# Side-chain chemistry at the loop and strand surface of a cupin domain

The target was a cupin type-2 domain-containing protein, a member of a family built around a small β-barrel. The site considered here poses a mixed chemical problem. Greasy loop residues lie beside positively charged ones, and the neighbouring strands offer polar side chains and exposed backbone groups. A binder must therefore bury aliphatic surface, answer charge and satisfy hydrogen bonds within one small footprint. The binder was a 66-residue helical miniprotein. Both the structures and the changes in binding described below were computed by a model that scores predicted interfaces; none was measured.

Target sequence: MGYHHLDPEDLPETEDYPCDRRGISDAAELHTLHAATYEMAPGEQLPRTYHYHQQREELFYVVSGTLRVETPEREFVVPAGDVFVAEPESPHRAFNPADAAESVKVLGVGAPKTDIALPYDADG

Starting binder sequence: SPEIKAEVKKTAEENPEIKKVLDDFAKKHGENLSEDELYEIMGQIIEAAGGDPKKVKEYADLLPDQ

In the starting model, helix 3 of the binder ran along the target's Thr114 to Ile116 segment, with Glu37 also reaching His31 and Lys113. Helix 4 placed Tyr59 and Leu62 against the loop around Pro119, and the C-terminal Gln66 met the strand residue Tyr38. Each candidate carried one replacement in the working design, meaning the best design so far.

## The aliphatic contacts of helices 4 and 3

The first candidate changed leucine 62 to arginine, on helix 4. It ranked worse than the starting design, which was kept. Leu62 had packed against the target's Thr49 and Pro119, whereas the model found no reliable placement for the arginine version. A likely reason is the added positive charge, since the target's Arg48 lies close by.

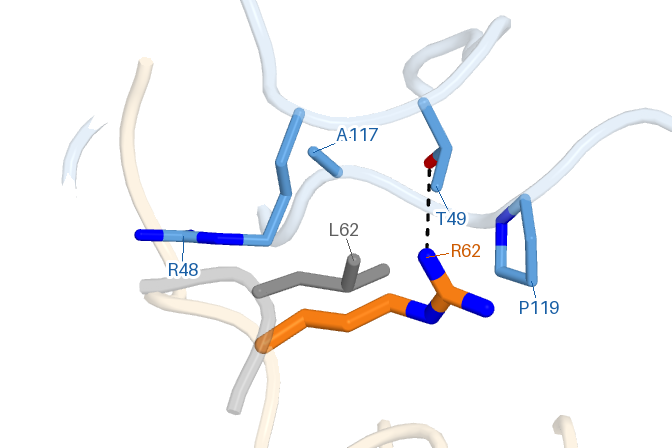
Leucine 62 to arginine, with the old side chain in gray, the new one in orange and the target's Arg48, Thr49, Ala117 and Pro119 in blue. Dashes in these pictures mark polar contacts in a single prediction; some don't hold up in repeat predictions, and the text doesn't count them.

The next candidate changed leucine 62 to asparagine. This was predicted to be tolerated, with no real change in rank, and the working design stayed as it was. Asn62 only grazed the target's Arg48 and Thr49. Elsewhere, however, the binder's Leu63 now packed on Ile116, Asp65 on Tyr17, and Gln66 hydrogen-bonded to Thr49. These new contacts may have offset the lost aliphatic packing.

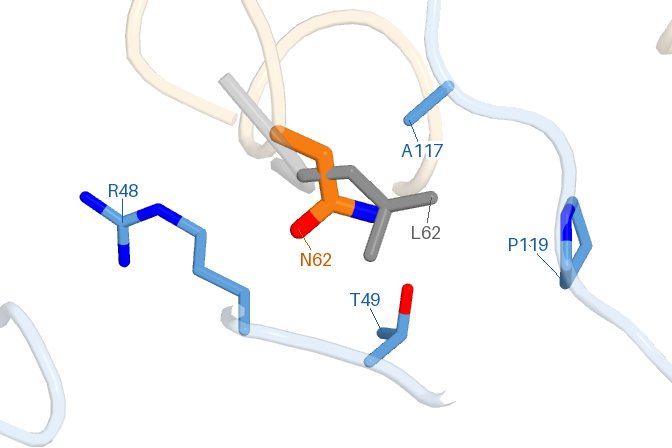
Leucine 62 to asparagine, shown with the target's Arg48, Thr49, Ala117 and Pro119.

On helix 3, isoleucine 41 was changed to leucine. The candidate ranked level with the working design and was not carried forward. Both side chains packed on the target's Thr114, which is unsurprising for two aliphatic isomers of equal size.

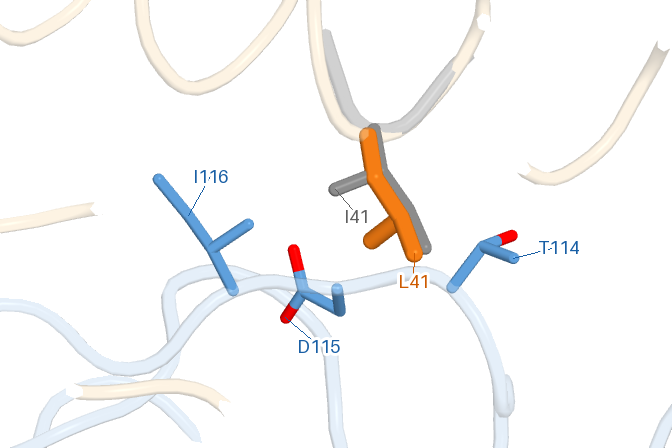
Isoleucine 41 to leucine, shown with the target's Thr114, Asp115 and Ile116.

## Helices 1 and 2, behind the interface

Glutamate 7 on helix 1 was changed to alanine. The candidate ranked better and became the working design. Neither side chain had a steady contact with the target, so any benefit must be indirect. In the new model Leu62 packed on the target's Ala117, the backbone of Leu63 hydrogen-bonded to Arg48, and Gln66 hydrogen-bonded to His34. Why a distant replacement should bring these about is not evident from the contacts.

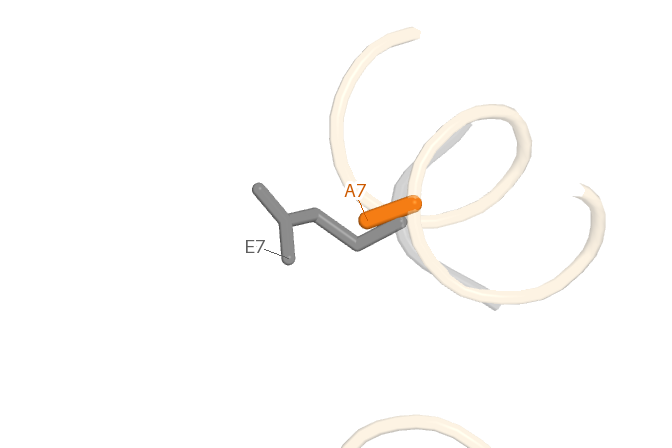
Glutamate 7 to alanine, a position with no target residue close enough to be drawn.

Lysine 20 on helix 2 was then changed to alanine. This was predicted to impair binding, and the working design was retained. Position 20 also made no steady target contact, before or after. The packing of Ile45 on Ile116 and of Leu62 on Ala117 disappeared, which fits the poorer rank but does not show how position 20 influenced it.

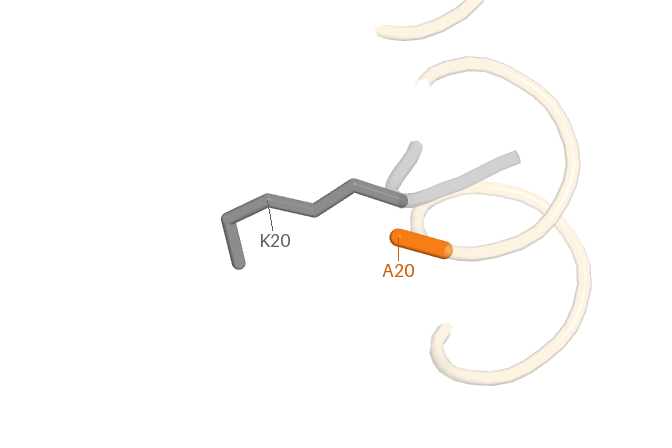
Lysine 20 to alanine, a position with no target residue close enough to be drawn.

## Ile116 and the strand surface

At the centre of helix 3, isoleucine 45 was changed to leucine. The candidate ranked worse and was set aside. Leu45 packed on the target's Ile116 just as Ile45 had, so the direct contact does not account for the result. The losses lay in the tail, where the backbone of Leu63 no longer bonded to Arg48, nor Gln66 to Tyr38.

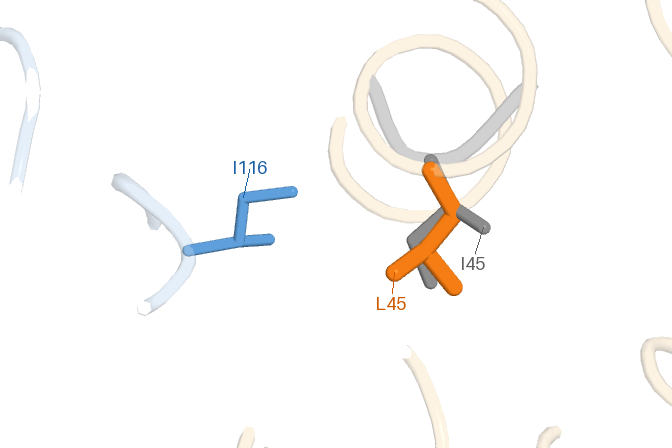
Isoleucine 45 to leucine, shown with the target's Ile116.

At the C-terminus, glutamine 66 was changed to phenylalanine. It was predicted to be damaging, and the working design stood. Gln66 had hydrogen-bonded to the target's His34 and Tyr38, packed among His34, Tyr38, Leu46, Phe60 and Gly108, and bonded to His51 through its backbone. Phe66 merely brushed Asp26, His34, Arg56 and Lys113. The phenylalanine side chain cannot form conventional hydrogen bonds, which probably contributed.

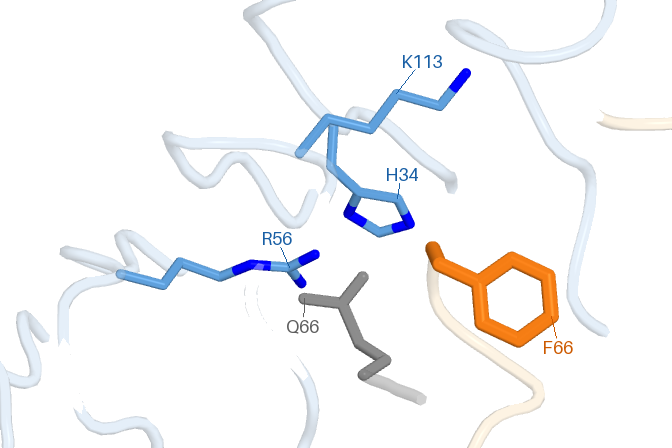
Glutamine 66 to phenylalanine, with the old binder laid onto the new pose and the target's His34, Arg56 and Lys113 drawn.

## Charge, aromatic and aliphatic positions on helices 3 and 4

Glutamate 37 on helix 3 was changed to aspartate. The candidate ranked worse, leaving the working design in place. Glu37 had hydrogen-bonded to the target's His31, formed a salt bridge with Lys113 and packed on Thr114. The aspartate version had no reliable predicted placement. The charge was unchanged, so the shorter side chain is the likelier cause.

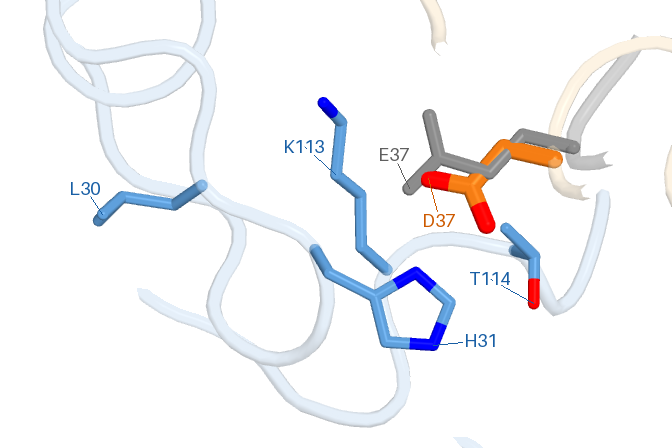
Glutamate 37 to aspartate, shown with the target's Leu30, His31, Lys113 and Thr114.

On helix 4, tyrosine 59 was changed to tryptophan. This ranked far worse and was not adopted. Tyr59 had packed on the target's Leu118 and Pro119, but with tryptophan the model could not place the binder dependably. The larger ring system may not have fitted, although without a trustworthy pose this remains a guess.

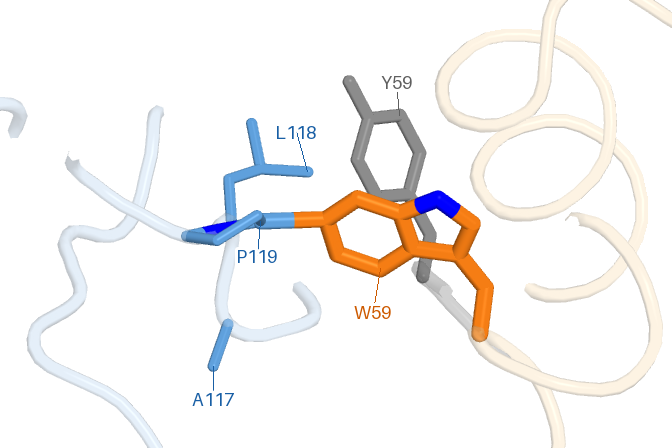
Tyrosine 59 to tryptophan, shown with the target's Ala117, Leu118 and Pro119.

Position 45 was revisited with isoleucine 45 changed to arginine. It was predicted to be strongly damaging, and the working design was unchanged. Again no dependable pose emerged to replace the packing of Ile45 on Ile116. Putting a charged side chain against an aliphatic one is the probable fault.

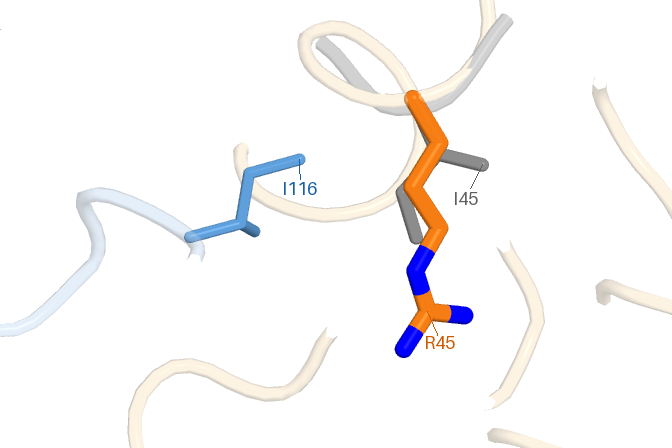
Isoleucine 45 to arginine, shown with the target's Ile116.

Glutamate 58 of the binder, on helix 4, was changed to serine. The candidate ranked worse and was discarded. Glu58 had made only a marginal contact with the target's Pro119, and Ser58 made no steady one. Pro64 also lost its packing on the target's Thr14. Such small changes hardly explain the result.

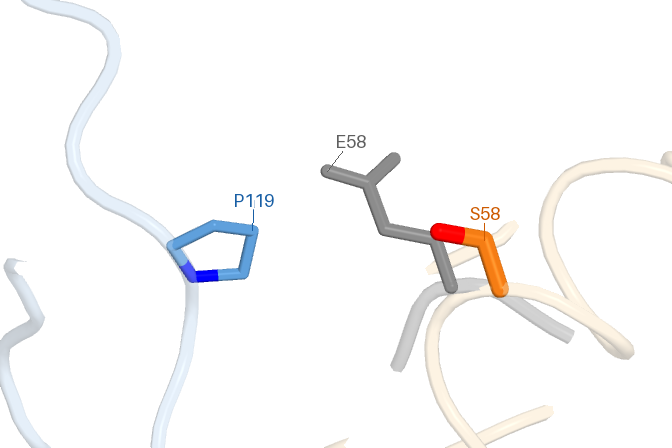
Glutamate 58 to serine, shown with the target's Pro119.

## The C-terminal tail

Aspartate 65 was changed to tyrosine. This was predicted to impair binding, and the working design was kept. Asp65 had formed a salt bridge with the target's Arg56, hydrogen-bonded to the backbone of Ala117 and packed on His53 and Ala117; Tyr65 had no steady contact. Gln66 gained bonds to Tyr38 and Arg56, evidently without making up the deficit. Loss of a negative charge beside an arginine is the simplest explanation.

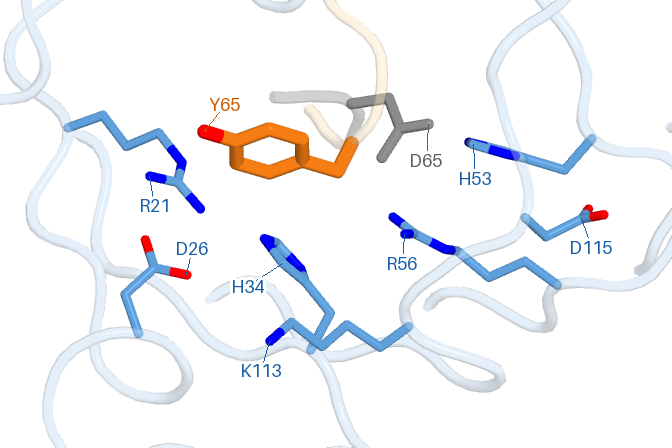
Aspartate 65 to tyrosine, shown with the target's Arg21, Asp26, His34, His53, Arg56, Lys113 and Asp115.

Leucine 63 was changed to tryptophan. The candidate ranked better and became the new working design, now carrying Ala7 and Trp63. Leu63 had touched the target only through a backbone hydrogen bond to Arg48, whereas Trp63 packed on Thr114 and Ile116. Pro64 lost its packing on Thr14 and Tyr17. The broad aromatic surface of tryptophan probably more than repaid that loss.

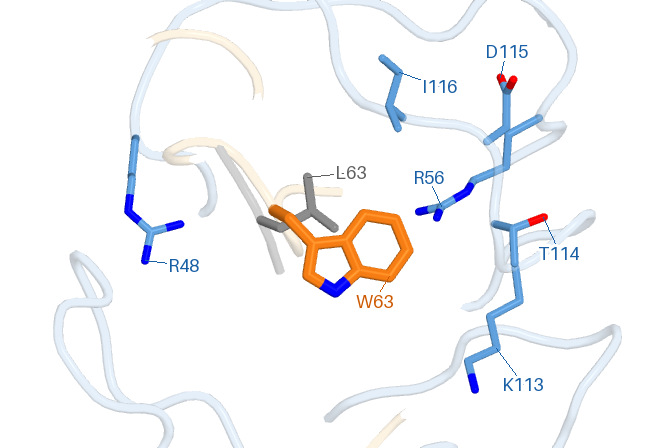
Leucine 63 to tryptophan, shown with the target's Arg48, Arg56, Lys113, Thr114, Asp115 and Ile116.

Glutamine 66 was next changed to tyrosine. The candidate ranked far worse, so the working design remained. Gln66 had hydrogen-bonded to the target's Tyr38 and to the backbone of Val109, while its own backbone bonded to His51. Tyr66 still packed on Tyr38, Leu46, His51 and Glu58, but none of those hydrogen bonds survived. As with phenylalanine, a bulky ring seems a poor substitute for the compact amide.

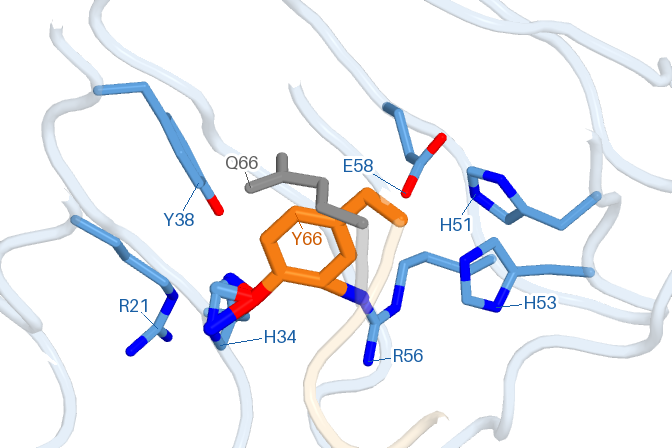
Glutamine 66 to tyrosine, shown with the target's Arg21, His34, Tyr38, His51, His53, Arg56 and Glu58.

## Helix 3 beside the tryptophan

With Trp63 in place, glutamate 37 was again changed to aspartate. It ranked worse, as before, and was not carried forward. This time the pose was readable. Asp37 kept the salt bridge with the target's Lys113 and the packing on Thr114, but lost the hydrogen bond to His31 and the packing there. The shorter side chain probably reaches less of the site.

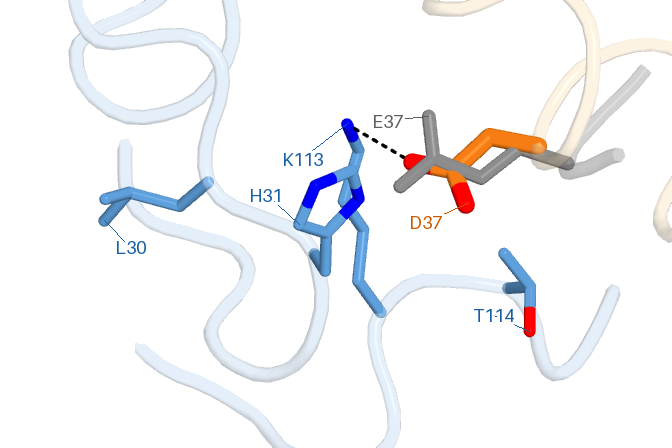
Glutamate 37 to aspartate in the later working design, shown with the target's Leu30, His31, Lys113 and Thr114.

Isoleucine 45 was likewise changed to leucine a second time. It was now predicted to be highly advantageous, and the candidate became the working design. Leu45 packed on Ile116, as Ile45 had, while Glu40 lost its bond to Thr114 and Gln66 its bond to the backbone of Val109. The contacts do not explain the gain. The only difference from the earlier background was Trp63, which shares Ile116, so the two side chains may suit each other.

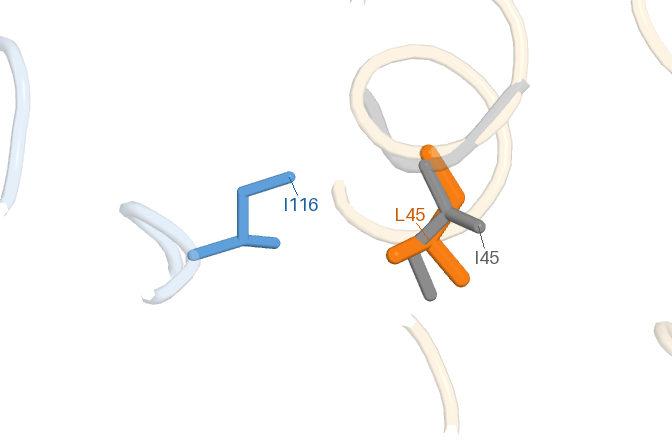
Isoleucine 45 to leucine in the later working design, shown with the target's Ile116.

Finally, glutamate 37 was changed to arginine. This ranked far worse, and the working design was retained. Arg37 packed only on Thr114, having lost the contacts with His31 and the salt bridge with Lys113. New contacts arose from Glu40, Leu62 and Pro64, but Leu62 left Leu118 and Pro119. Like charges at Arg37 and Lys113 probably repelled each other.

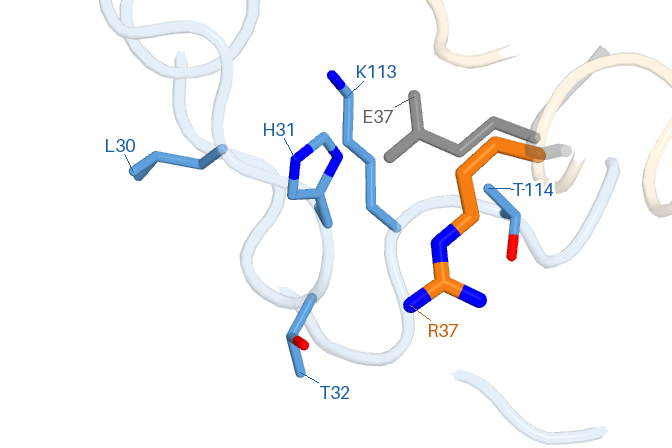
Glutamate 37 to arginine, shown with the target's Leu30, His31, Thr32, Lys113 and Thr114.

The best design overall therefore combined alanine 7, leucine 45 and tryptophan 63, and ranked far better than the starting design.

Final binder sequence: SPEIKAAVKKTAEENPEIKKVLDDFAKKHGENLSEDELYEIMGQLIEAAGGDPKKVKEYADLWPDQ

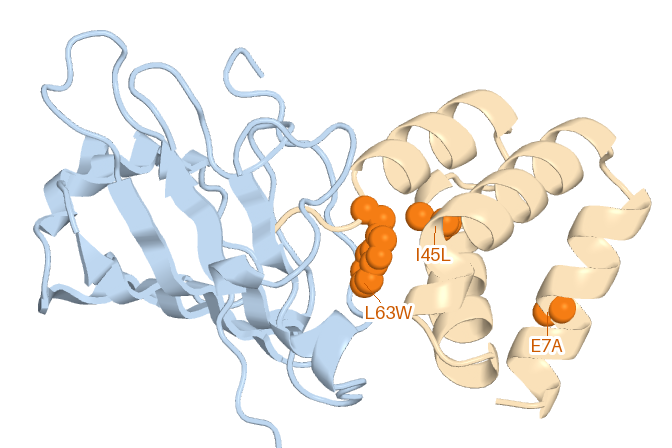
The whole final complex, with the target in pale blue, the binder in pale orange and the side chains that differ from the start as orange spheres.

## What this target wants from a binder

The predictions favor a negative charge at position 37, on a side chain as long as glutamate, to meet His31 and Lys113; aspartate fell short twice and arginine did far worse. Against Ile116 they favor an aliphatic residue at 45 and tryptophan at 63. Leucine at 45 ranked well only once Trp63 was present, so that preference depends on context. Arginine at 45 is best avoided.

Around Pro119, tyrosine is preferred to tryptophan at 59. Position 62 accepts leucine or asparagine but not arginine, and 41 takes isoleucine or leucine equally. In the tail, aspartate at 65 suits the nearby arginines, Arg56 in one model and Arg48 in the final one, while glutamine at 66 serves the polar strand surface better than either aromatic ring tried.

Positions 7, 20 and 58 also shifted the ranking with little or no direct contact. The predictions favor alanine at 7, lysine at 20 and glutamate at 58, but the models offer no clear reason, and these preferences should be carried to other binders with caution.